# Mutating a minibinder against nucleoid-associated protein ENW14_04160

The target, ENW14_04160 from the Terrabacteria group: MAQQLQKLQEEMMKTQEALGQETVEASVGGGVVKVVMTGHLEVRSVTISPEVVNADDVEMLQDLIVAAVNEAIVKAQALAAERMSALTGGLGLPGLF

The starting binder: SPREIERARRLLREMIELVREFARRHPEFGPQADRLLRRLRRAERDPRAIRQGFRAFRIRMEAFYDETRDRAFLRRATRLVREL

Modelled complex:
């Protein structure tokens, strides 16, 4: 019991640290804005097509960036949940979570 | 040509109606829909703005699908874009 819990805590820490090196990508508007984000919700890059860079329509670009960032957050949270679920299933410790 | 402009105006009116319907179904996107409607109405009045209006419509409707996963509006938007 106590030894199994300590092992799980160690593996959870390792998994949490590894998520900082994993990325997801959100692509919106047919690919005109793309955001790459880590499992720690850190934005690594934003790619913007010149097609949507227009001084007379900054608001559309702003809306697209918000959409891409929010989608990236959803994907990054799903990635983290998947990794934690795989960890608990792999250790055979149902009922501890 | 006058015929091409008239055809473009008919497509813009259909696009305006689709965006209005989308906004009624997804009121949380009201501000974004209103901004798109302003651009489409500007294109309806000014032939020089028609290409920008069509481009904005295509891009924004695809983003609306990314945000809502409401496929019905994307299918209808894609049909209108194909008539360009």

All structures and binding effects described here were predicted by computer, not measured in a laboratory.

## I to E at position 59

The starting binder was the first template, the best design so far. Its I59, on helix 3, packed against target V32, E51, V52 and L64. With E there, the predicted association deteriorated, and no reliable pose emerged. A carboxylate probably suited neither the hydrophobic patch nor nearby E51.

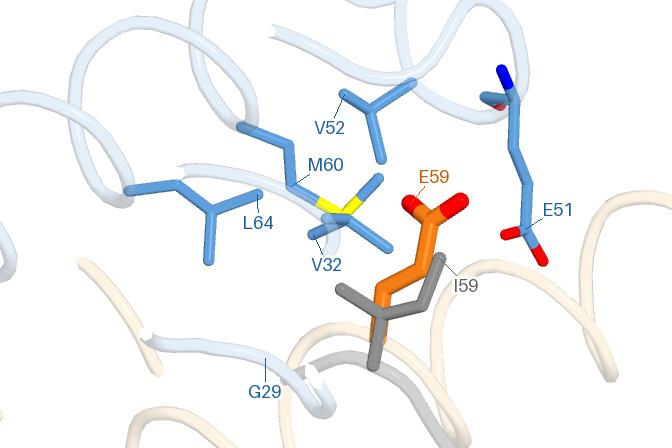
I to E at position 59, overlaid on the template pose near target V32, E51, V52 and L64, with the old side chain gray, the new orange and target residues blue. Each close-up shows one of several predicted models, with close polar atoms joined by dashes; the text counts only contacts that most of the models share.

## Q to Y at position 52, I to Q at position 59

Binder Q52 only grazed target N54, while I59 sat on the hydrophobic patch. This design was predicted to bind less tightly than the template, and its placement was uncertain. Even a neutral polar group may be unwelcome at 59, though Y52 could share the blame.

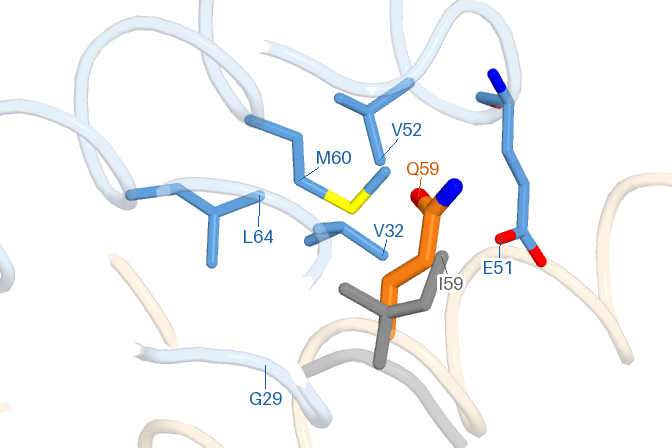
I to Q at position 59, overlaid on the template pose near target V32, E51, V52 and L64.

## F to L at position 29, Q to E at position 32

Binder F29, in a loop, had no steady target contact; Q32, on helix 2, lay against target D63. The model suggested a poorer binder and could not dock it convincingly. Repulsion between the new glutamate and D63 is plausible, but neither mutation was tried alone.

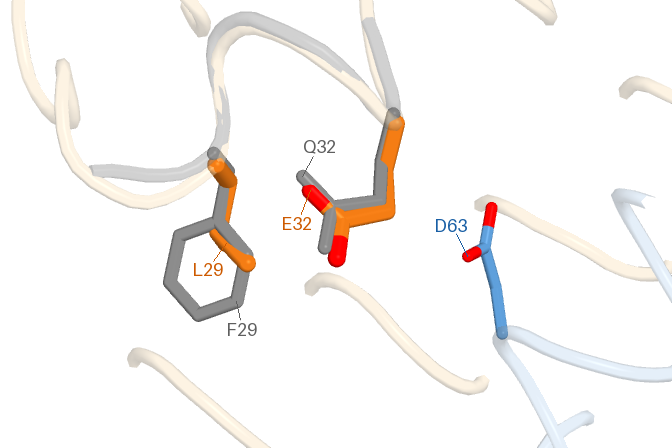
Q to E at position 32 and F to L at position 29, overlaid on the template pose with target D63.

## R to Q at position 35

Binder R35, on helix 2, packed against target E59 and formed a salt bridge with D63. With glutamine, the target was expected to be held more weakly, and no dependable pose was found. Glutamine can hydrogen bond, but lacks the charge these acids probably need.

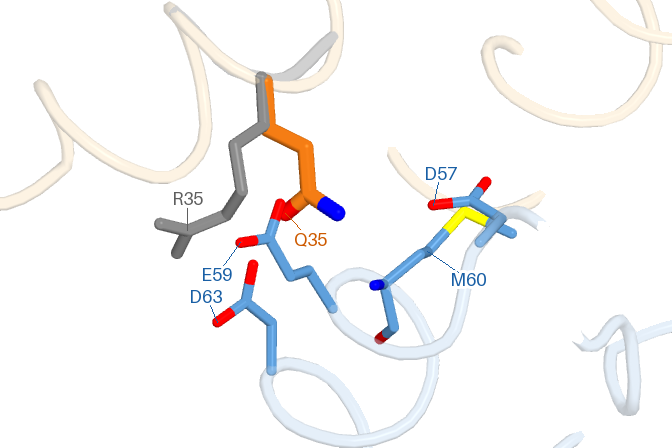
R to Q at position 35, overlaid on the template pose near target E59 and D63.

## R to V at position 39, R to G at position 69

Binder R39 made a salt bridge with target D57, and R69, in a loop, brushed target E71. Together the mutations favored predicted binding, and this design became the template.

V39 only grazed D57 and G69 had no steady contact, but binder R60 now packed against target M60 and D63, forming a salt bridge with the latter. That pairing may have outweighed the lost one; which mutation enabled it is unknown.

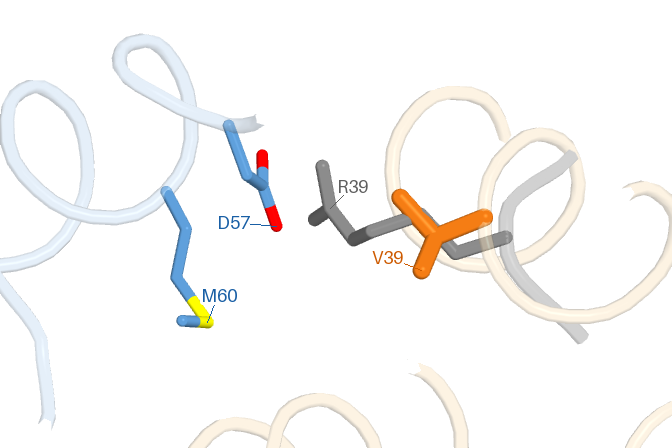
R to V at position 39, with target D57 and M60.

## A to N at position 63, E to W at position 67

On helix 3, binder A63 lightly touched target G29 and L64, and E67 packed against target A67. Predicted affinity after these mutations was reduced.

Both new side chains made only glancing contacts. Binder I59 shifted from target V52 toward G29, Q32 left target D63, and D66 lost its hydrogen bond to the G29 backbone. The larger residues may have unsettled the helix without gripping anything themselves.

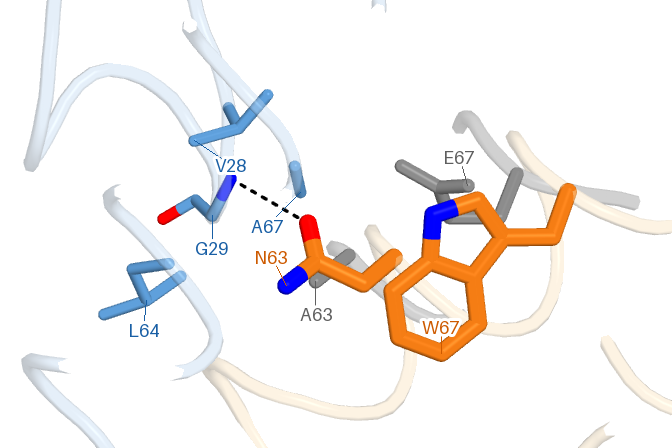
A to N at position 63 and E to W at position 67, with target V28, G29, L64 and A67.

## A to E at position 56

Binder A56 sat just within reach of target D57 and M60. With glutamate, the modelled association deteriorated sharply, leaving no credible pose. A longer, negative side chain probably crowded M60 or repelled D57.

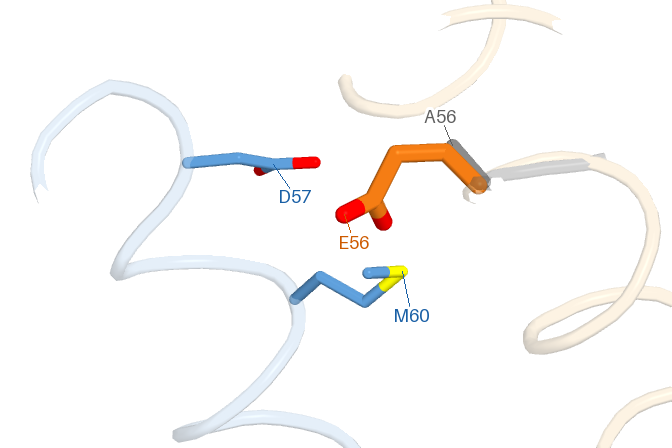
A to E at position 56, overlaid on the template pose near target D57 and M60.

## R to N at position 35

Binder R35 still lay against target E59 and paired with D63. The asparagine design was predicted to bind far less tightly than the template and could not be placed reliably. Like glutamine, asparagine lacks arginine's charge and reach, which likely explains both results.

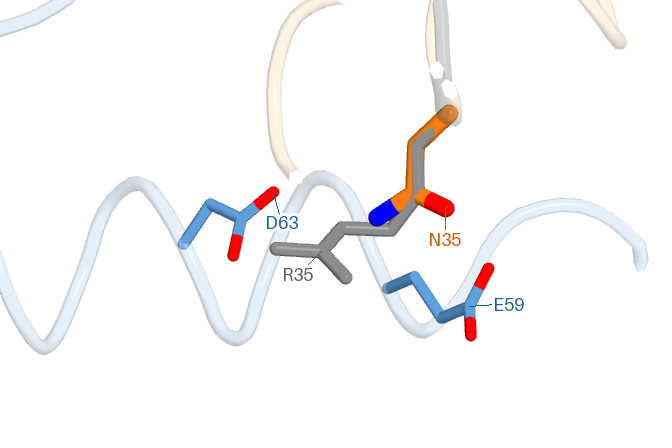
R to N at position 35, overlaid on the template pose near target E59 and D63.

## A to L at position 63

Binder A63 made only light contact with target G29 and L64. Leucine gave what was likely a better binder, according to the model, and was carried forward.

L63 packed against target D63, while binder R60 stopped packing there but kept its salt bridge. Leucine, which also favors helices, probably filled space that alanine left empty.

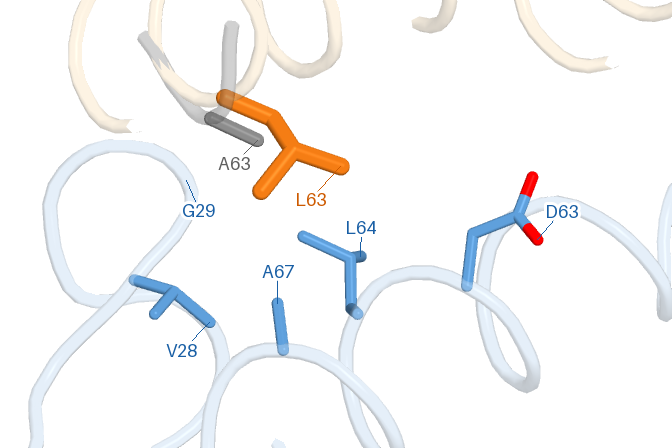
A to L at position 63, with target V28, G29, D63, L64 and A67.

## R to A at position 35, E to Q at position 67

Binder R35 engaged target E59 and D63, whereas E67 now only skimmed target A67. With both replaced, the target was expected to be held much more weakly, and no trustworthy pose appeared. Given the single mutations at 35, losing arginine was the likelier cause.

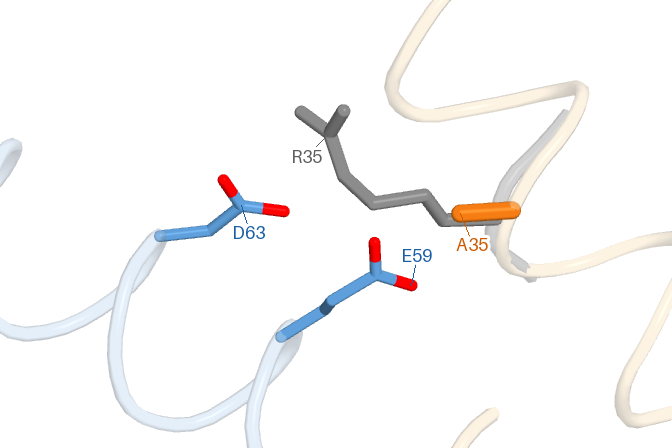
R to A at position 35, overlaid on the template pose near target E59 and D63.

## R to M at position 35, R to I at position 38

Binder R35 and R38 formed salt bridges with target D63 and E59, respectively. These mutations strongly disfavored predicted binding, and the pose became uncertain. Hydrophobic side chains apparently could not replace the charge pairing, although R38's own share was not isolated.

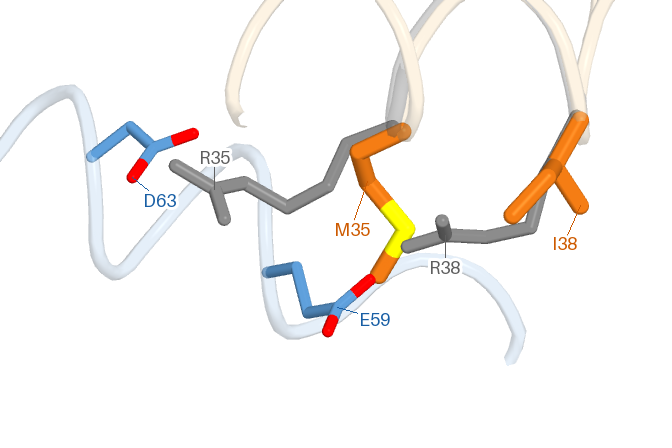
R to M at position 35 and R to I at position 38, overlaid on the template pose near target E59 and D63.

## V to A at position 19

Binder V19, on helix 1, had no steady contact with the target. Predicted affinity after the mutation was improved, making this the template.

A19 also stayed clear, but binder R60 regained its packing on target D63, and D66 packed against target V28. A small adjustment among the binder's helices is possible, though the contacts do not reveal a mechanism.

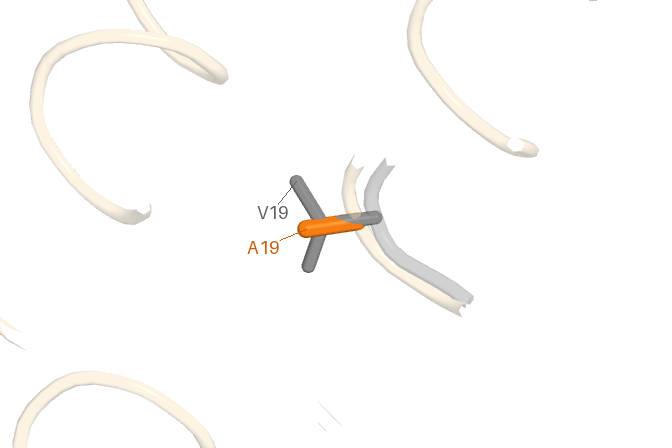
V to A at position 19, with no target residue close enough to draw.

## R to F at position 60, E to R at position 62

Binder R60 packed against target M60 and paired with D63, while E62 rested on the target's G29 and G30 loop. With these mutations, the predicted association deteriorated badly, with no convincing pose. Phenylalanine cannot form the salt bridge, and arginine may fit the loop poorly; either could be responsible.

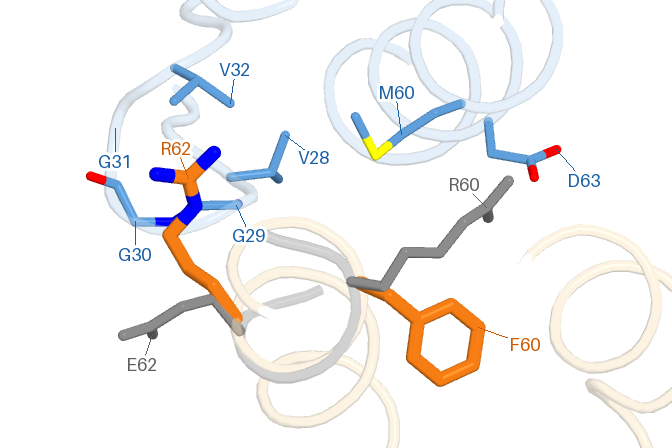
R to F at position 60 and E to R at position 62, overlaid on the template pose near target G29, G30, M60 and D63.

## R to Y at position 55, R to H at position 58

Binder R55 packed against target E51, and R58 formed a salt bridge with it. This design was predicted to bind less tightly than the template.

Y55 spread across target E51, V52 and M60, but H58 made no steady contact. Binder I59 lost its packing on E51 and V52, and Q32 left target D63. The aromatic contacts seemingly did not repay those losses and the missing salt bridge.

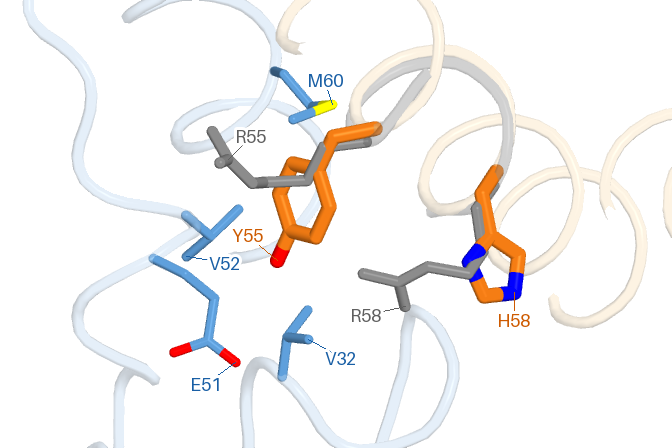
R to Y at position 55 and R to H at position 58, with target V32, E51, V52 and M60.

## L to V at position 63

Binder L63 packed against target D63 and L64. The model rated valine a likely poorer binder.

V63 merely brushed target G29, L64 and A67, and binder Q32, I59 and D66 lost their packing on target D63, V52 and V28, respectively. Hydrophobicity alone seemed insufficient: valine is shorter than leucine and less comfortable in a helix.

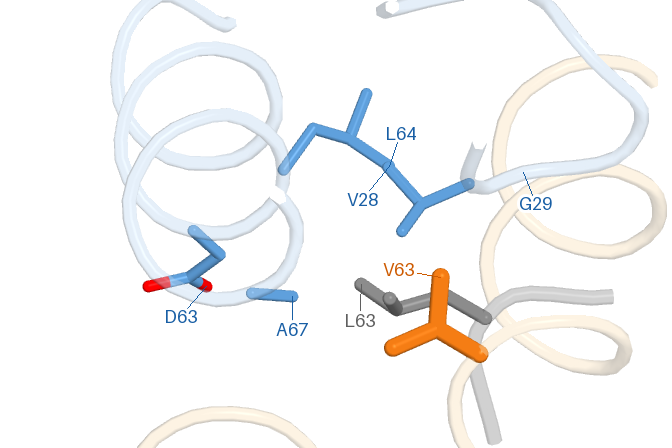
L to V at position 63, with target V28, G29, D63, L64 and A67.

## M to S at position 61, E to L at position 67

Binder M61 had no steady target contact, and E67 just reached target A67. With both mutations, the target was expected to be held more tightly, and the design became the template.

S61 stayed out of contact and L67 only grazed A67, while binder A56 and R60 stopped packing on target M60 and D63, respectively. These contacts do not explain the gain, and neither mutation can be credited alone.

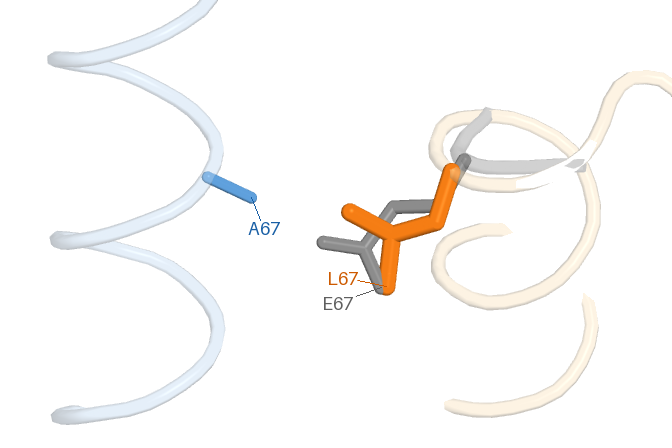
E to L at position 67, with target A67.

## V to N at position 39, I to R at position 59

Binder V39 skimmed target D57, and I59 packed against target V32, E51, V52, M60 and L64. These mutations strongly disfavored predicted binding.

Yet N39 hydrogen bonded to D57, and R59 formed a salt bridge with E51 and a hydrogen bond to the target's G29 backbone. R59 still touched V32, V52 and M60 but not L64, and binder R58 lost its bridge to E51. As with E and Q, a polar group on this hydrophobic patch was probably costly, though N39 may have contributed.

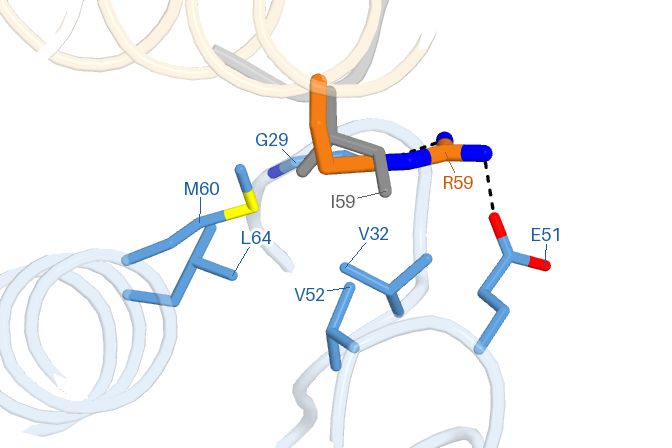
I to R at position 59, with target G29, V32, E51, V52, M60 and L64.

## I to V at position 5, R to A at position 24

Binder I5 and R24, both on helix 1, had no steady target contacts. Predicted affinity was essentially unchanged, so the template stayed. The replacements also remained off the interface, which probably explains the tolerance.

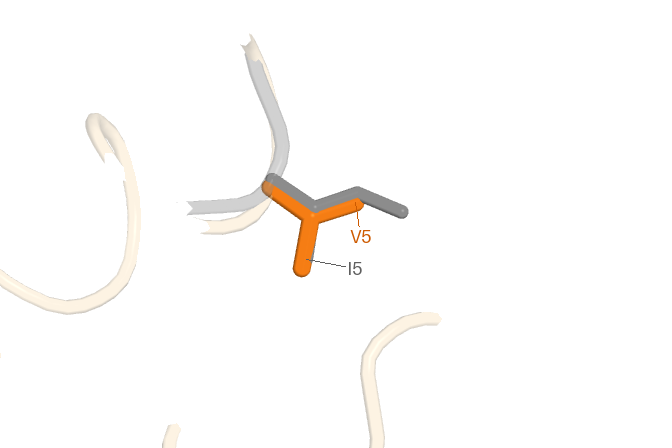
I to V at position 5, with no target residue close enough to draw.

## R to K at position 42

Binder R42, on helix 2, brushed target D56. With lysine, the predicted association held about level, and the template was retained. K42 made no steady contact, suggesting that the original touch mattered little.

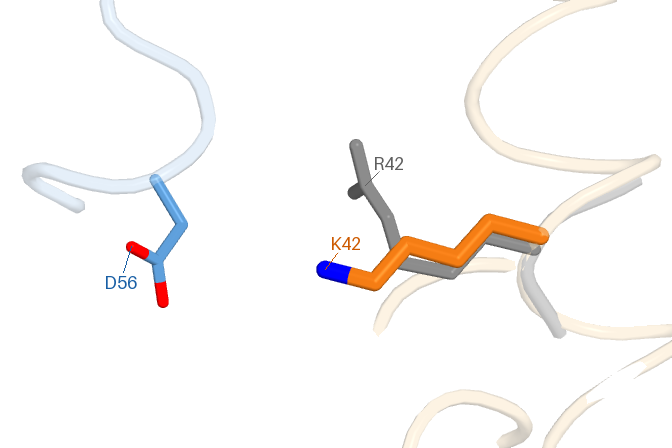
R to K at position 42, with target D56.

## What the target wants from a binder

The best design overall: SPREIERARRLLREMIELAREFARRHPEFGPQADRLLRVLRRAERDPRAIRQGFRAFRIRSELFYDLTGDRAFLRRATRLVREL

It carried A19, V39, S61, L63, L67 and G69, and was predicted to bind far better than the start, with a confidently modelled interface.

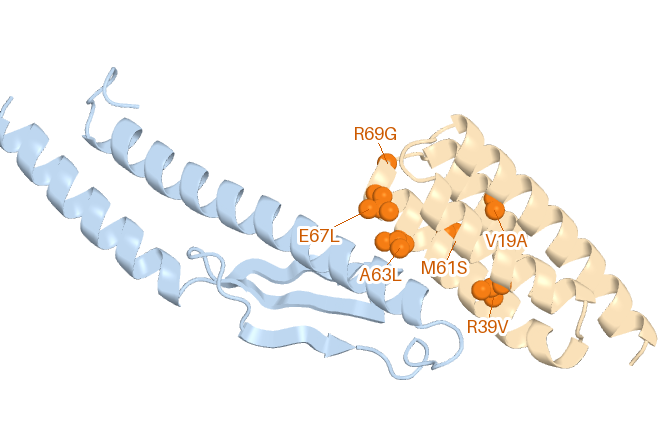
The final complex, with the target pale blue, the binder pale orange and side chains that differ from the start as orange spheres.

The predictions favor a hydrophobic center on helix 3: binder I59 against target V32, V52, M60 and L64, and leucine at 63, rather than alanine or valine, against target D63 and L64.

Around it, they favor positive charges facing the target's acids. Binder R35 had the clearest support, with R60 also pairing with target D63, R38 with E59, and R58 with E51. Binder R55 and Q32 packed against E51 and D63, while E62 and D66 lined the target's V28 to G30 stretch. Apart from R35, these were changed only in combination, if at all.

The predictions argue against polar or charged residues at binder position 59, neutral ones at 35, and glutamate at 56 or, less certainly, 32. The salt bridge to target D57 appeared dispensable, and new polar contacts did not rescue a design that gave up I59.